# Mutating an antibody Fv against a staphylococcal DUF3269 protein

The target is a DUF3269 domain-containing protein from Staphylococcus.

Target sequence: MNEEINHYYLFTSESERVFRVTELGDGEFYVENLAGQHYWNVDSKMMTPNALNKFKSNHNLYLEEELNSQATIFDL

Starting Fv, numbered sequentially along each chain: VH: QITLKESGPTLVKPTQTLTLTCTFSGFSLSDGVVLISWIRQPPGKALEWLALIISEHHSFNNPSLKSRLTVTKDTSKNQVVLTMTNMDPVDTATYYCARFLRRPRLPYWGQGTLVTVSS VL: DIQMTQSPSSLSTSVGDRVTITCRASQGISKKLAWYQQKPGKAPKLLIYEASNLASGVASRFSGSGSGTDFTFTISSLQPEDVATYFCQQSTGGTSTFGQGTKLEIK

Predicted starting complex, target first:
């Protein structure tokens, strides 16, 4: 069983790595701004699952695998 | 084998700034996301949570001590540093660092270091 | 700020007895509660996390239950080596609070 802290990244549609999401457990995610000024007004903070989903949608952010799937679709 | 160790002064005068360092063996701060918590315990009293350092740029600090606490994480030096300003005799305690794991828990603690604040 | 009220503050009972210690959170914390045992001169030892999960290497006589605001820690049959102070800890929103502790002694 993996007991370690897990993290993943959020990307823009241009494949820029802009946020790190660290899972603290039980639906708590720490979202850290890596890009500085790319997404103005987005301070690093804790989010719930719902807030994180809204955050991705509101800022057009993607998991790496979502970009890979998008790229495959559009390349056709 | 994971171990943590606190180091720093054992005696501090009132109004001085305390600086404690947590060093690690058996893992590196560069081995993924490693979170460290600081806790203190006055002699014979309860544990008091101080901070959780989550990145090189952010920590969550105990609200009652927030303006006095700074916690930094230096991945290149493999250490975490606690700084507490304006020390007072009531801050006399054993100070611990501990590794925070998800499904929130602290399974690995340092041995602790007693810091006495007196003239 | 979430406060943890732990009770009793001390408890004296006999070997073989069932021991119950409670923690109450000032607001809901789901199952984000851990229990620790501390013996004099030593760092705390994790016993239970997420309210009810037994940590690795911990004796099965230790158990926990609860969710939300009310949590219970139980030793099913007290052993001499269980003499210690016990603490609960909540960890919500990146911050944490310990209960004030329960000193457990044998009569």
């Amino acid at each position: 069983m993996n007991e370690e802290i897990n993290h993943y990244y959020l990307f823009t549609s241009e494949s820029e790595r802009v946020f790190r999401v660290t899972e603290l457990g039980d639906g708590e995610f720490y979202v850290e701004n890596l890009a500085g000024q790319h997404y103005w007004n987005v301070d690093s903070k804790m989010m719930t699952p719902n807030a994180l989903n809204k955050f991705k949608s509101n800022h057009n952010l993607y998991l790496e695998e979502e970009l890979n799937s998008q790229a495959t679709i559009f390349d056709l | 084998q994971i171990t943590l160790k606190e180091s720093g002064p054992t005696l501090v005068k009132p109004t001085q700034t305390l600086t404690l360092t947590c060093t690690f063996s058996g893992f590196s701060l560069s081995d993924g996301v490693v979170l460290i918590s600081w806790i203190r315990q006055p002699p014979g009293k309860a544990l008091e949570w101080l901070a959780l350092i989550i990145s090189e740029h952010h920590s969550f600090n105990n609200p009652s001590l927030k303006s006095r606490l700074t916690v930094t994480k230096d991945t290149s030096k493999n250490q975490v540093v606690l700084t507490m300003t304006n020390m007072d005799p009531v801050d006399t305690a054993t100070y611990y660092c501990a590794r925070f794991l998800r499904r929130p828990r602290l399974p690995y603690w340092g041995q602790g270091t007693l810091v006495t604040v007196s003239s | 700020d979430i406060q943890m009220t732990q009770s009793p503050s001390s408890l004296s009972t006999s070997v073989g007895d069932r021991v119950t210690i409670t923690c109450r959170a000032s607001q809901g914390i789901s199952k984000k509660l851990a229990w620790y045992q501390q013996k004099p001169g030593k760092a705390p030892k994790l016993l239970i996390y997420e309210a009810s999960n037994l940590a690795s290497g911990v004796a099965s006589r230790f158990s926990g239950s609860g969710s939300g605001t009310d949590f219970t820690f139980t030793i099913s049959s007290l052993q001499p080596e269980d003499v210690a102070t016990y603490f609960c800890q909540q960890s919500t929103g990146g911050t944490s609070t310990f209960g004030q502790g329960t000193k457990l002694e044998i009569k």

All structures and effects described here come from computation, not from experiment.

## 1. Heavy I54T, R99T and R105H

The first candidate combines heavy I54T in CDR-H2 with R99T and R105H in CDR-H3, and underperforms the starting Fv in silico. Neither can be placed reliably on the target, so contacts offer no explanation. The starting Fv remains the parent, the design on which the next candidate is built.

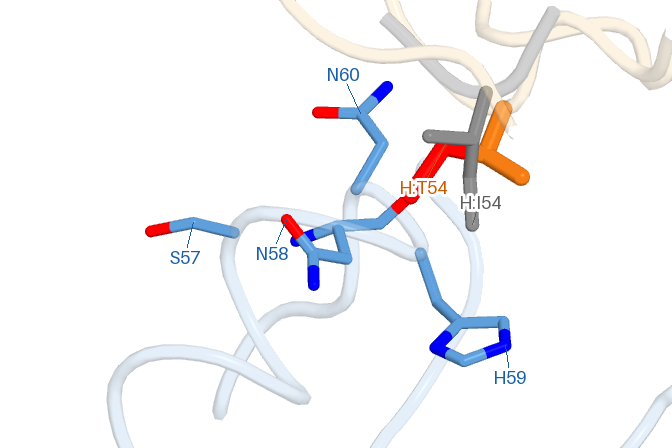
Heavy I54T near target S57, N58, H59 and N60, with the old binder superimposed on the new pose (old side chain gray, new orange, target blue). Only one of the repeated predictions is pictured each time, with dashes for its possible hydrogen bonds; the text follows the consensus of the predictions, so the two can differ.

## 2. Heavy V33L and H58S, light G93Y

Heavy V33L and H58S with light G93Y are predicted to strengthen binding, and a defined pose emerges. In CDR-H1, heavy L33 rests against target strand residues H7, R20 and T22. In CDR-H2, heavy S58 hydrogen-bonds to target Y30. In CDR-L3, light Y93 lies against target E28 and M46, with a backbone hydrogen bond to E28. Their contributions cannot be separated, and all three enter the new parent.

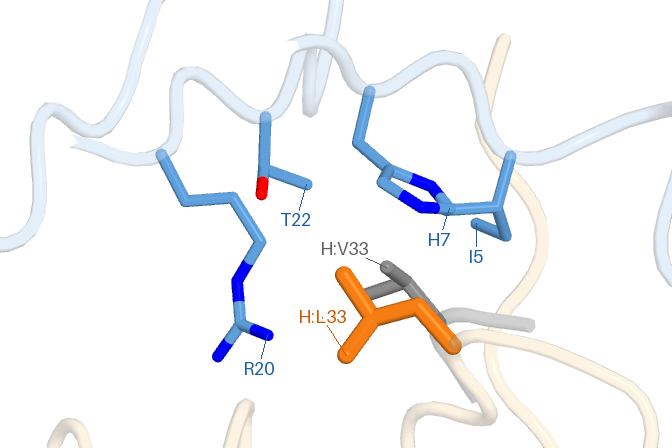
Heavy V33L beside target I5, H7, R20 and T22.

## 3. Heavy S55N and R99K, light G94W

Heavy S55N and R99K with light G94W are expected to reduce affinity sharply. In the parent, heavy S55 hydrogen-bonds to target E32, light G94 grazes target L24 and E28, and heavy R99 has no stable contact. The candidate lacks a reliable pose, perhaps because asparagine or tryptophan crowds a site suited to a small residue.

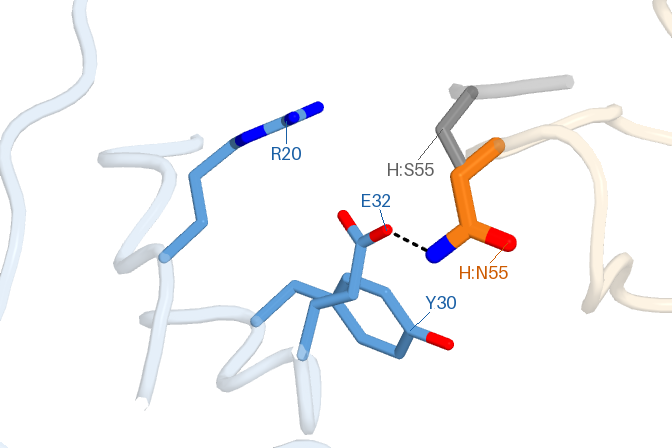
Heavy S55N with target R20, Y30 and E32.

## 4. Heavy L33W, P104R and Y108H

With heavy L33W, P104R and Y108H, the Fv is expected to be a weaker binder. Its placement becomes uncertain. Heavy P104 only brushes the target in the parent and Y108 makes no lasting contact, so a poor fit of tryptophan against target H7, R20 and T22 is plausible, although losing proline could also loosen CDR-H3.

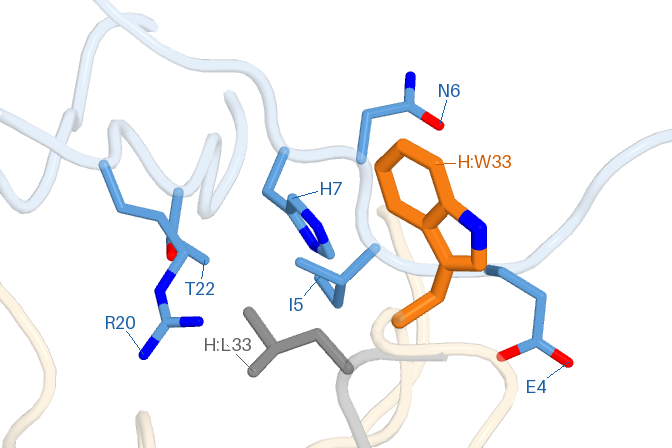
Heavy L33W among target E4, I5, N6, H7, R20 and T22.

## 5. Heavy L33I, light Y93G

Pairing heavy L33I with the reversion light Y93G is predicted to weaken binding. Isoleucine, which branches nearer the backbone, retains target H7 and R20 but misses T22. Glycine keeps the backbone bond to target E28 but gives up packing against E28 and M46. Light K32 also loses its hydrogen bond to the target D26 backbone.

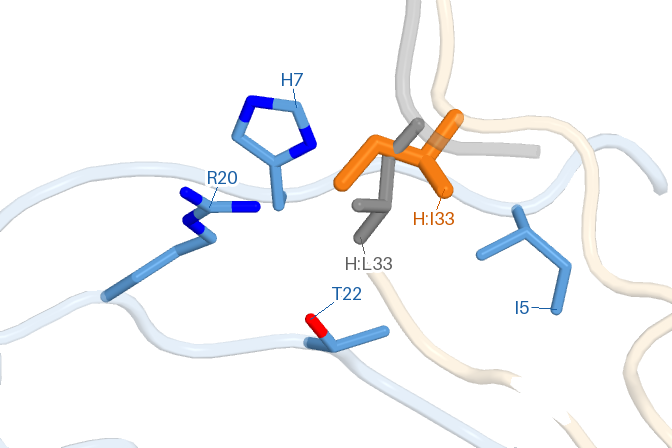
Heavy L33I facing target I5, H7, R20 and T22.

## 6. Heavy F60S

Heavy F60S alone is expected to reduce affinity greatly. The parent's CDR-H2 phenylalanine lies against target Y30 and M46, and with serine no dependable pose remains. A small polar side chain probably cannot cover this hydrophobic surface.

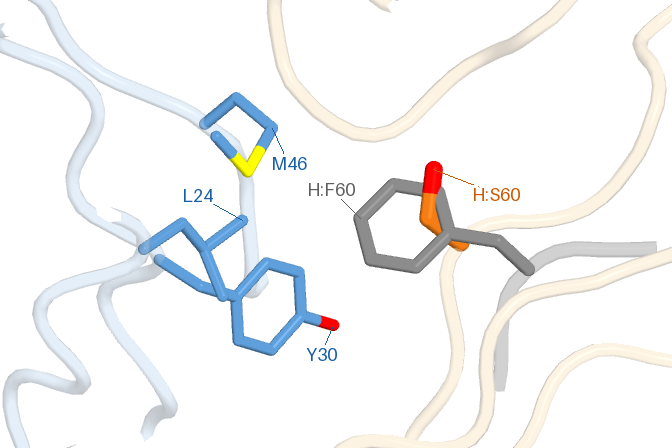
Heavy F60S opposite target L24, Y30 and M46.

## 7. Heavy D31T and R102L

The candidate with heavy D31T and R102L underperforms markedly in silico. Heavy D31 has no regular partner in the parent, whereas R102 hydrogen-bonds to the target E4 backbone and touches target N6. Leucine's side chain cannot donate that bond, which may help explain why the pose is no longer defined.

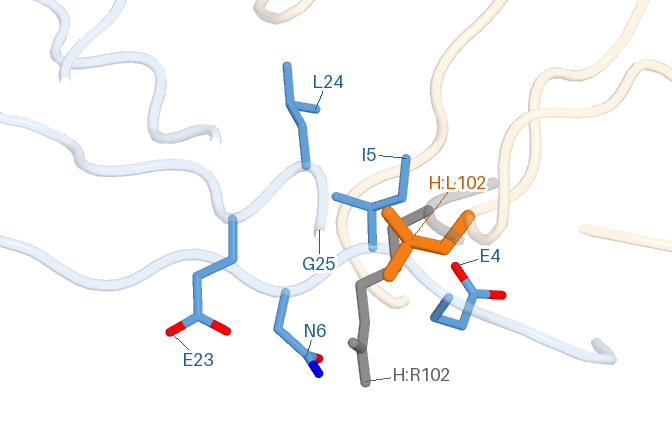
Heavy R102L near target E4, I5, N6, E23, L24 and G25.

## 8. Light Y93N

Light Y93N is expected to enhance affinity and is carried forward. The backbone bond to target E28 survives, while the ring's packing disappears. Elsewhere, heavy L33 gains a backbone hydrogen bond to target N6, and heavy L35 and R102 reach target T22 and E23, respectively. The ring is apparently dispensable, and asparagine may let the heavy chain settle more favorably.

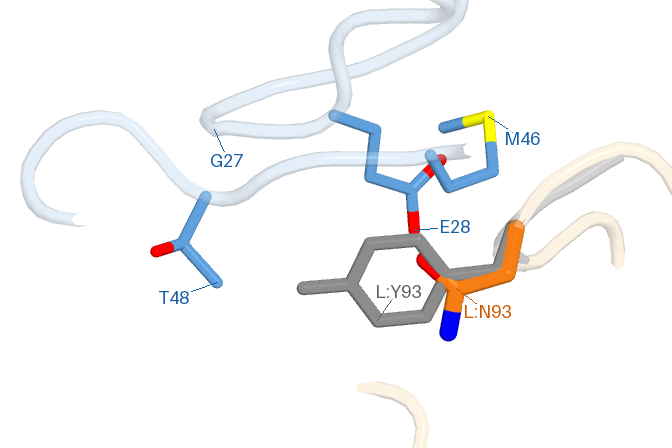
Light Y93N beside target G27, E28, M46 and T48.

## 9. Heavy S58Y

Heavy S58Y is predicted to weaken binding severely. Serine sits against target Y30 and hydrogen-bonds to it, while the tyrosine candidate has no trustworthy pose. Both carry a hydroxyl, but the ring probably holds it too far out and crowds the site.

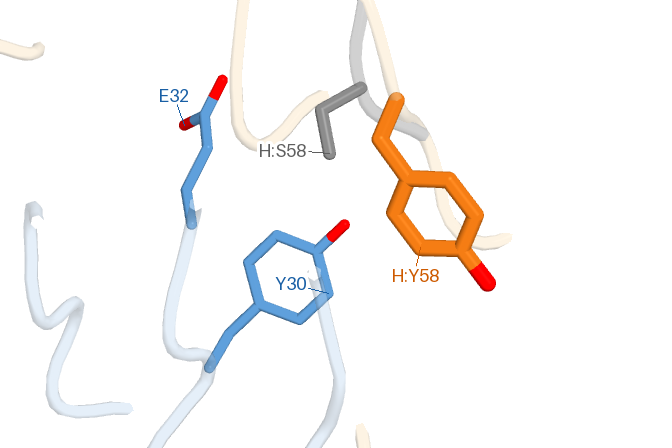
Heavy S58Y with target Y30 and E32.

## 10. Heavy G32E and S55N, light N93K

Heavy G32E and S55N with light N93K are expected to make a much weaker binder. The parent bonds to target E32 through heavy S55 and to target E28 through light N93, while heavy G32 has no consistent contact. The new pose is unresolved. S55N has now appeared in two large predicted losses, though never alone.

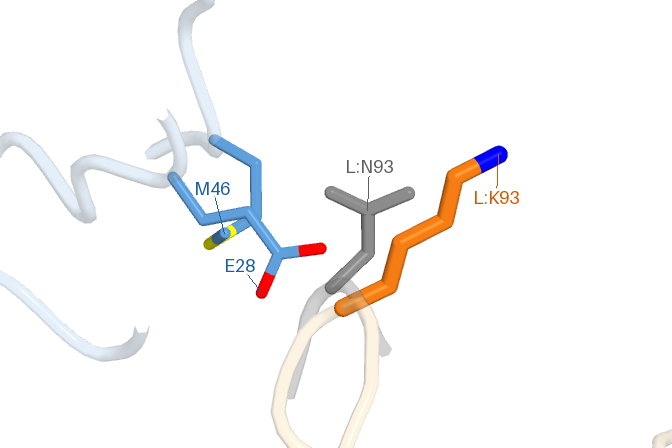
Light N93K near target E28 and M46.

## 11. Heavy F60I

Heavy F60I underperforms the parent in silico. Isoleucine still meets target Y30 and M46, but the interface shifts: despite some new contacts, heavy L33 loses target N6 and R20, and heavy L35 loses target T22. Taken with F60S, this suggests that hydrophobicity preserves the pose and the aromatic ring improves the fit.

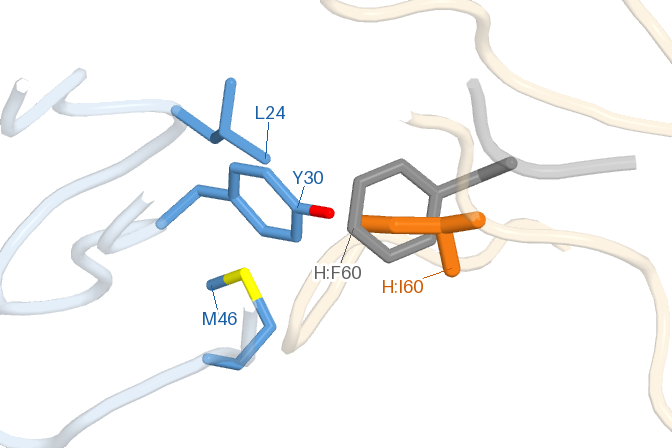
Heavy F60I against target L24, Y30 and M46.

## 12. Heavy R103G, light A55Q

Heavy R103G with light A55Q is predicted to strengthen binding, and both join the parent. The CDR-H3 arginine only skims target L24, and neither new residue holds a contact, so the effect seems indirect, possibly through loop flexibility. Heavy L35 moves from target T22 to I5, heavy S58 gains a hydrogen bond to target E32, and heavy F60 reaches target L24. Hydrogen bonds from heavy L33 to target N6 and from heavy R102 to target I5 are lost.

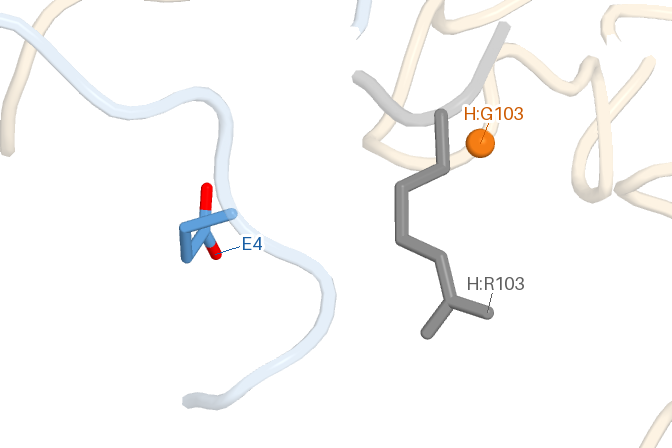
Heavy R103G near target E4.

## 13. Heavy I54F, R99H and R105K

Heavy I54F, R99H and R105K are expected to reduce affinity substantially. In the parent, heavy I54 fits against target L24 and Y30, while heavy R99 and R105 form salt bridges with target E4 and E3, respectively. No reliable pose survives. Phenylalanine may be too bulky, histidine is mostly uncharged, and lysine lacks arginine's hydrogen-bonding geometry, so any could contribute.

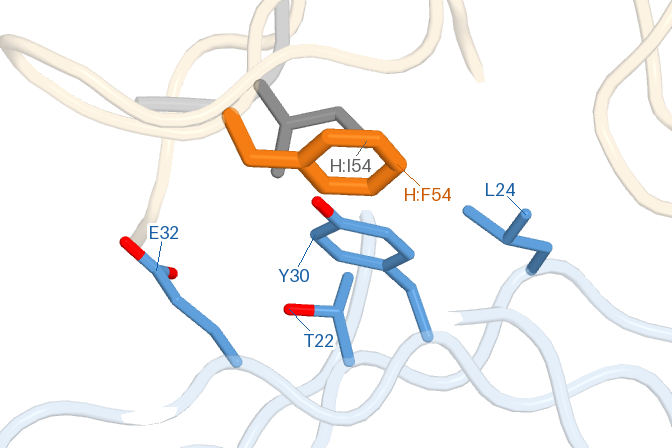
Heavy I54F among target T22, L24, Y30 and E32.

## 14. Heavy L33S

Heavy L33S underperforms by a wide margin in silico. Leucine's packing against target H7, R20 and T22 gives way to faint contact with I5 and H7, and heavy I54 and F60 both lose target L24. This single mutation suggests that leucine also helps seat the neighboring loop.

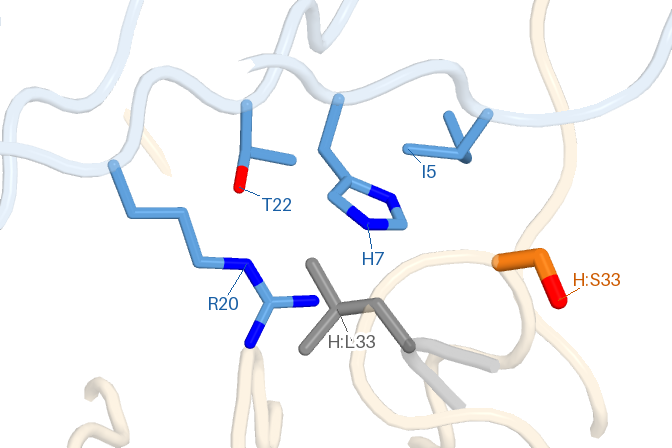
Heavy L33S beside target I5, H7, R20 and T22.

## 15. Heavy L35F and S58A

Together, heavy L35F and S58A are predicted to weaken binding considerably. The candidate cannot be positioned with confidence. Alanine lacks the hydroxyl that serine offers target Y30 and E32, and phenylalanine may overfill leucine's place against target I5.

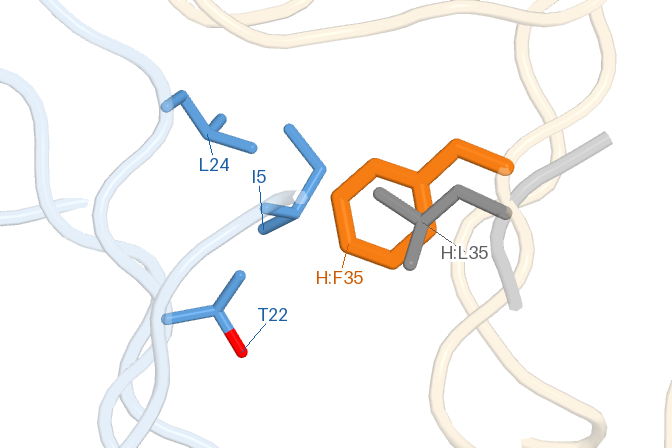
Heavy L35F with target I5, T22 and L24.

## 16. Heavy Y108F, light T92S

With heavy Y108F and light T92S, the Fv is expected to be a far weaker binder. A glancing contact with target E3 disappears at the heavy position, and one with target E28 persists at the light position, which explains little. The cost may arise elsewhere: heavy L33 loses target R20 and T22, and heavy S58 its bond to target E32, although heavy I54 reaches target T22 and light K32 gains a salt bridge to target D26.

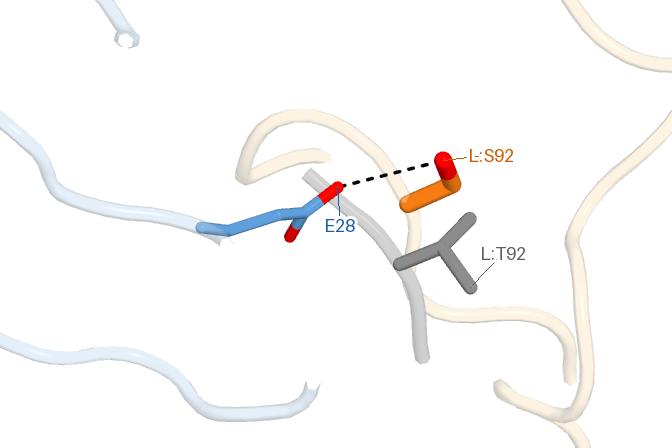
Light T92S next to target E28.

## 17. Heavy L33Y and F100Y

Heavy L33Y and F100Y are expected to reduce affinity. Of leucine's target partners, heavy Y33 keeps only H7. In CDR-H3, heavy Y100 retains target I5 but exchanges packing against target L24 for a hydrogen bond to its backbone. The bond apparently does not repay the lost packing.

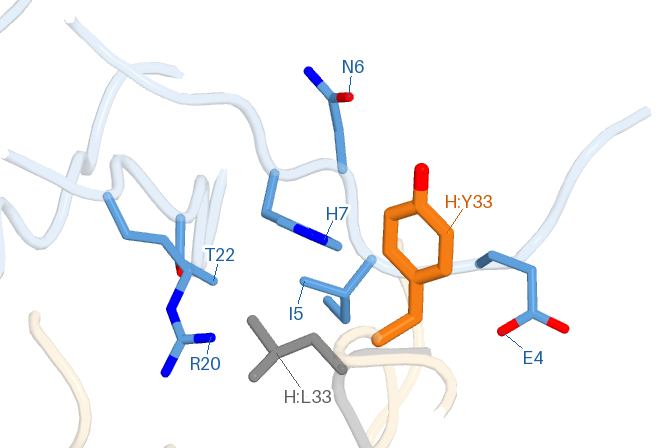
Heavy L33Y among target E4, I5, N6, H7, R20 and T22.

## 18. Heavy F100I, light N53S

Heavy F100I with light N53S underperforms in silico. Phenylalanine spans target I5 and L24, whereas isoleucine reaches only I5, and light position 53 has no stable contact either way. Heavy F60 also loses target L24, so poorer coverage there may outweigh a new hydrogen bond from light S30 to target D26.

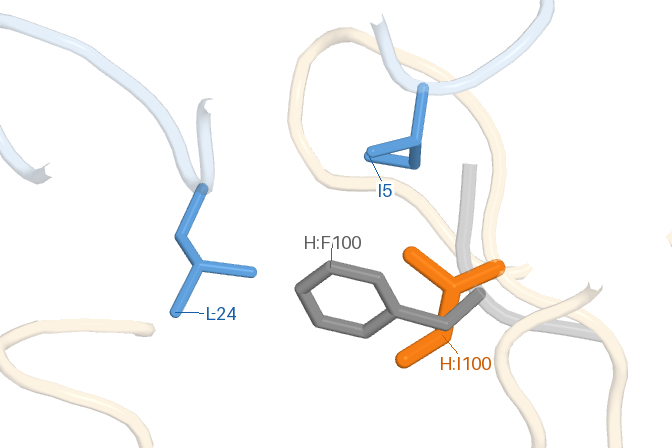
Heavy F100I facing target I5 and L24.

## The resulting design and what the predictions favor

Candidate 12 is the best overall and is expected to be a much stronger binder than the starting Fv. It carries heavy V33L, H58S and R103G, with light A55Q and G93N.

Final Fv: VH: QITLKESGPTLVKPTQTLTLTCTFSGFSLSDGLVLISWIRQPPGKALEWLALIISEHSSFNNPSLKSRLTVTKDTSKNQVVLTMTNMDPVDTATYYCARFLRGPRLPYWGQGTLVTVSS VL: DIQMTQSPSSLSTSVGDRVTITCRASQGISKKLAWYQQKPGKAPKLLIYEASNLQSGVASRFSGSGSGTDFTFTISSLQPEDVATYFCQQSTNGTSTFGQGTKLEIK

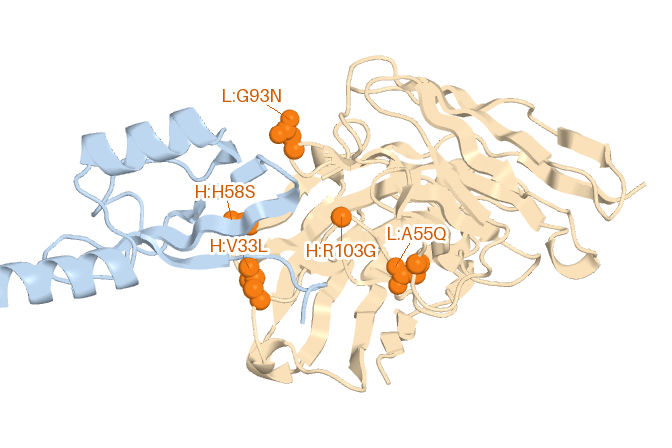
The final complex, with the target pale blue, the binder pale orange and side chains that differ from the start as orange spheres.

The predictions favor closely fitted hydrophobic side chains on the heavy chain: L33 against target H7, R20 and T22, and F60 against target L24, Y30 and M46. Single mutations support both, along with a small hydroxyl at heavy 58 beside target Y30 and E32. Combined mutations give less direct support to heavy L35, I54 and F100, which cover target I5, L24 and Y30, and to heavy S55 at target E32.

Around this core, the modelled interface meets acidic residues with positive or polar ones. Heavy R99 and R105 pair with target E4 and E3, while heavy L101 and R102 hold the same loop. Light K32 engages target D26 and E28, and asparagine is the preferred residue tried at light 93, also beside target E28.

The predictions argue against shrinking, enlarging or rebranching heavy L33, removing the rings at heavy 60 and 100, adding bulk at heavy 55 or 58, and replacing the arginines that face the target's acidic loop.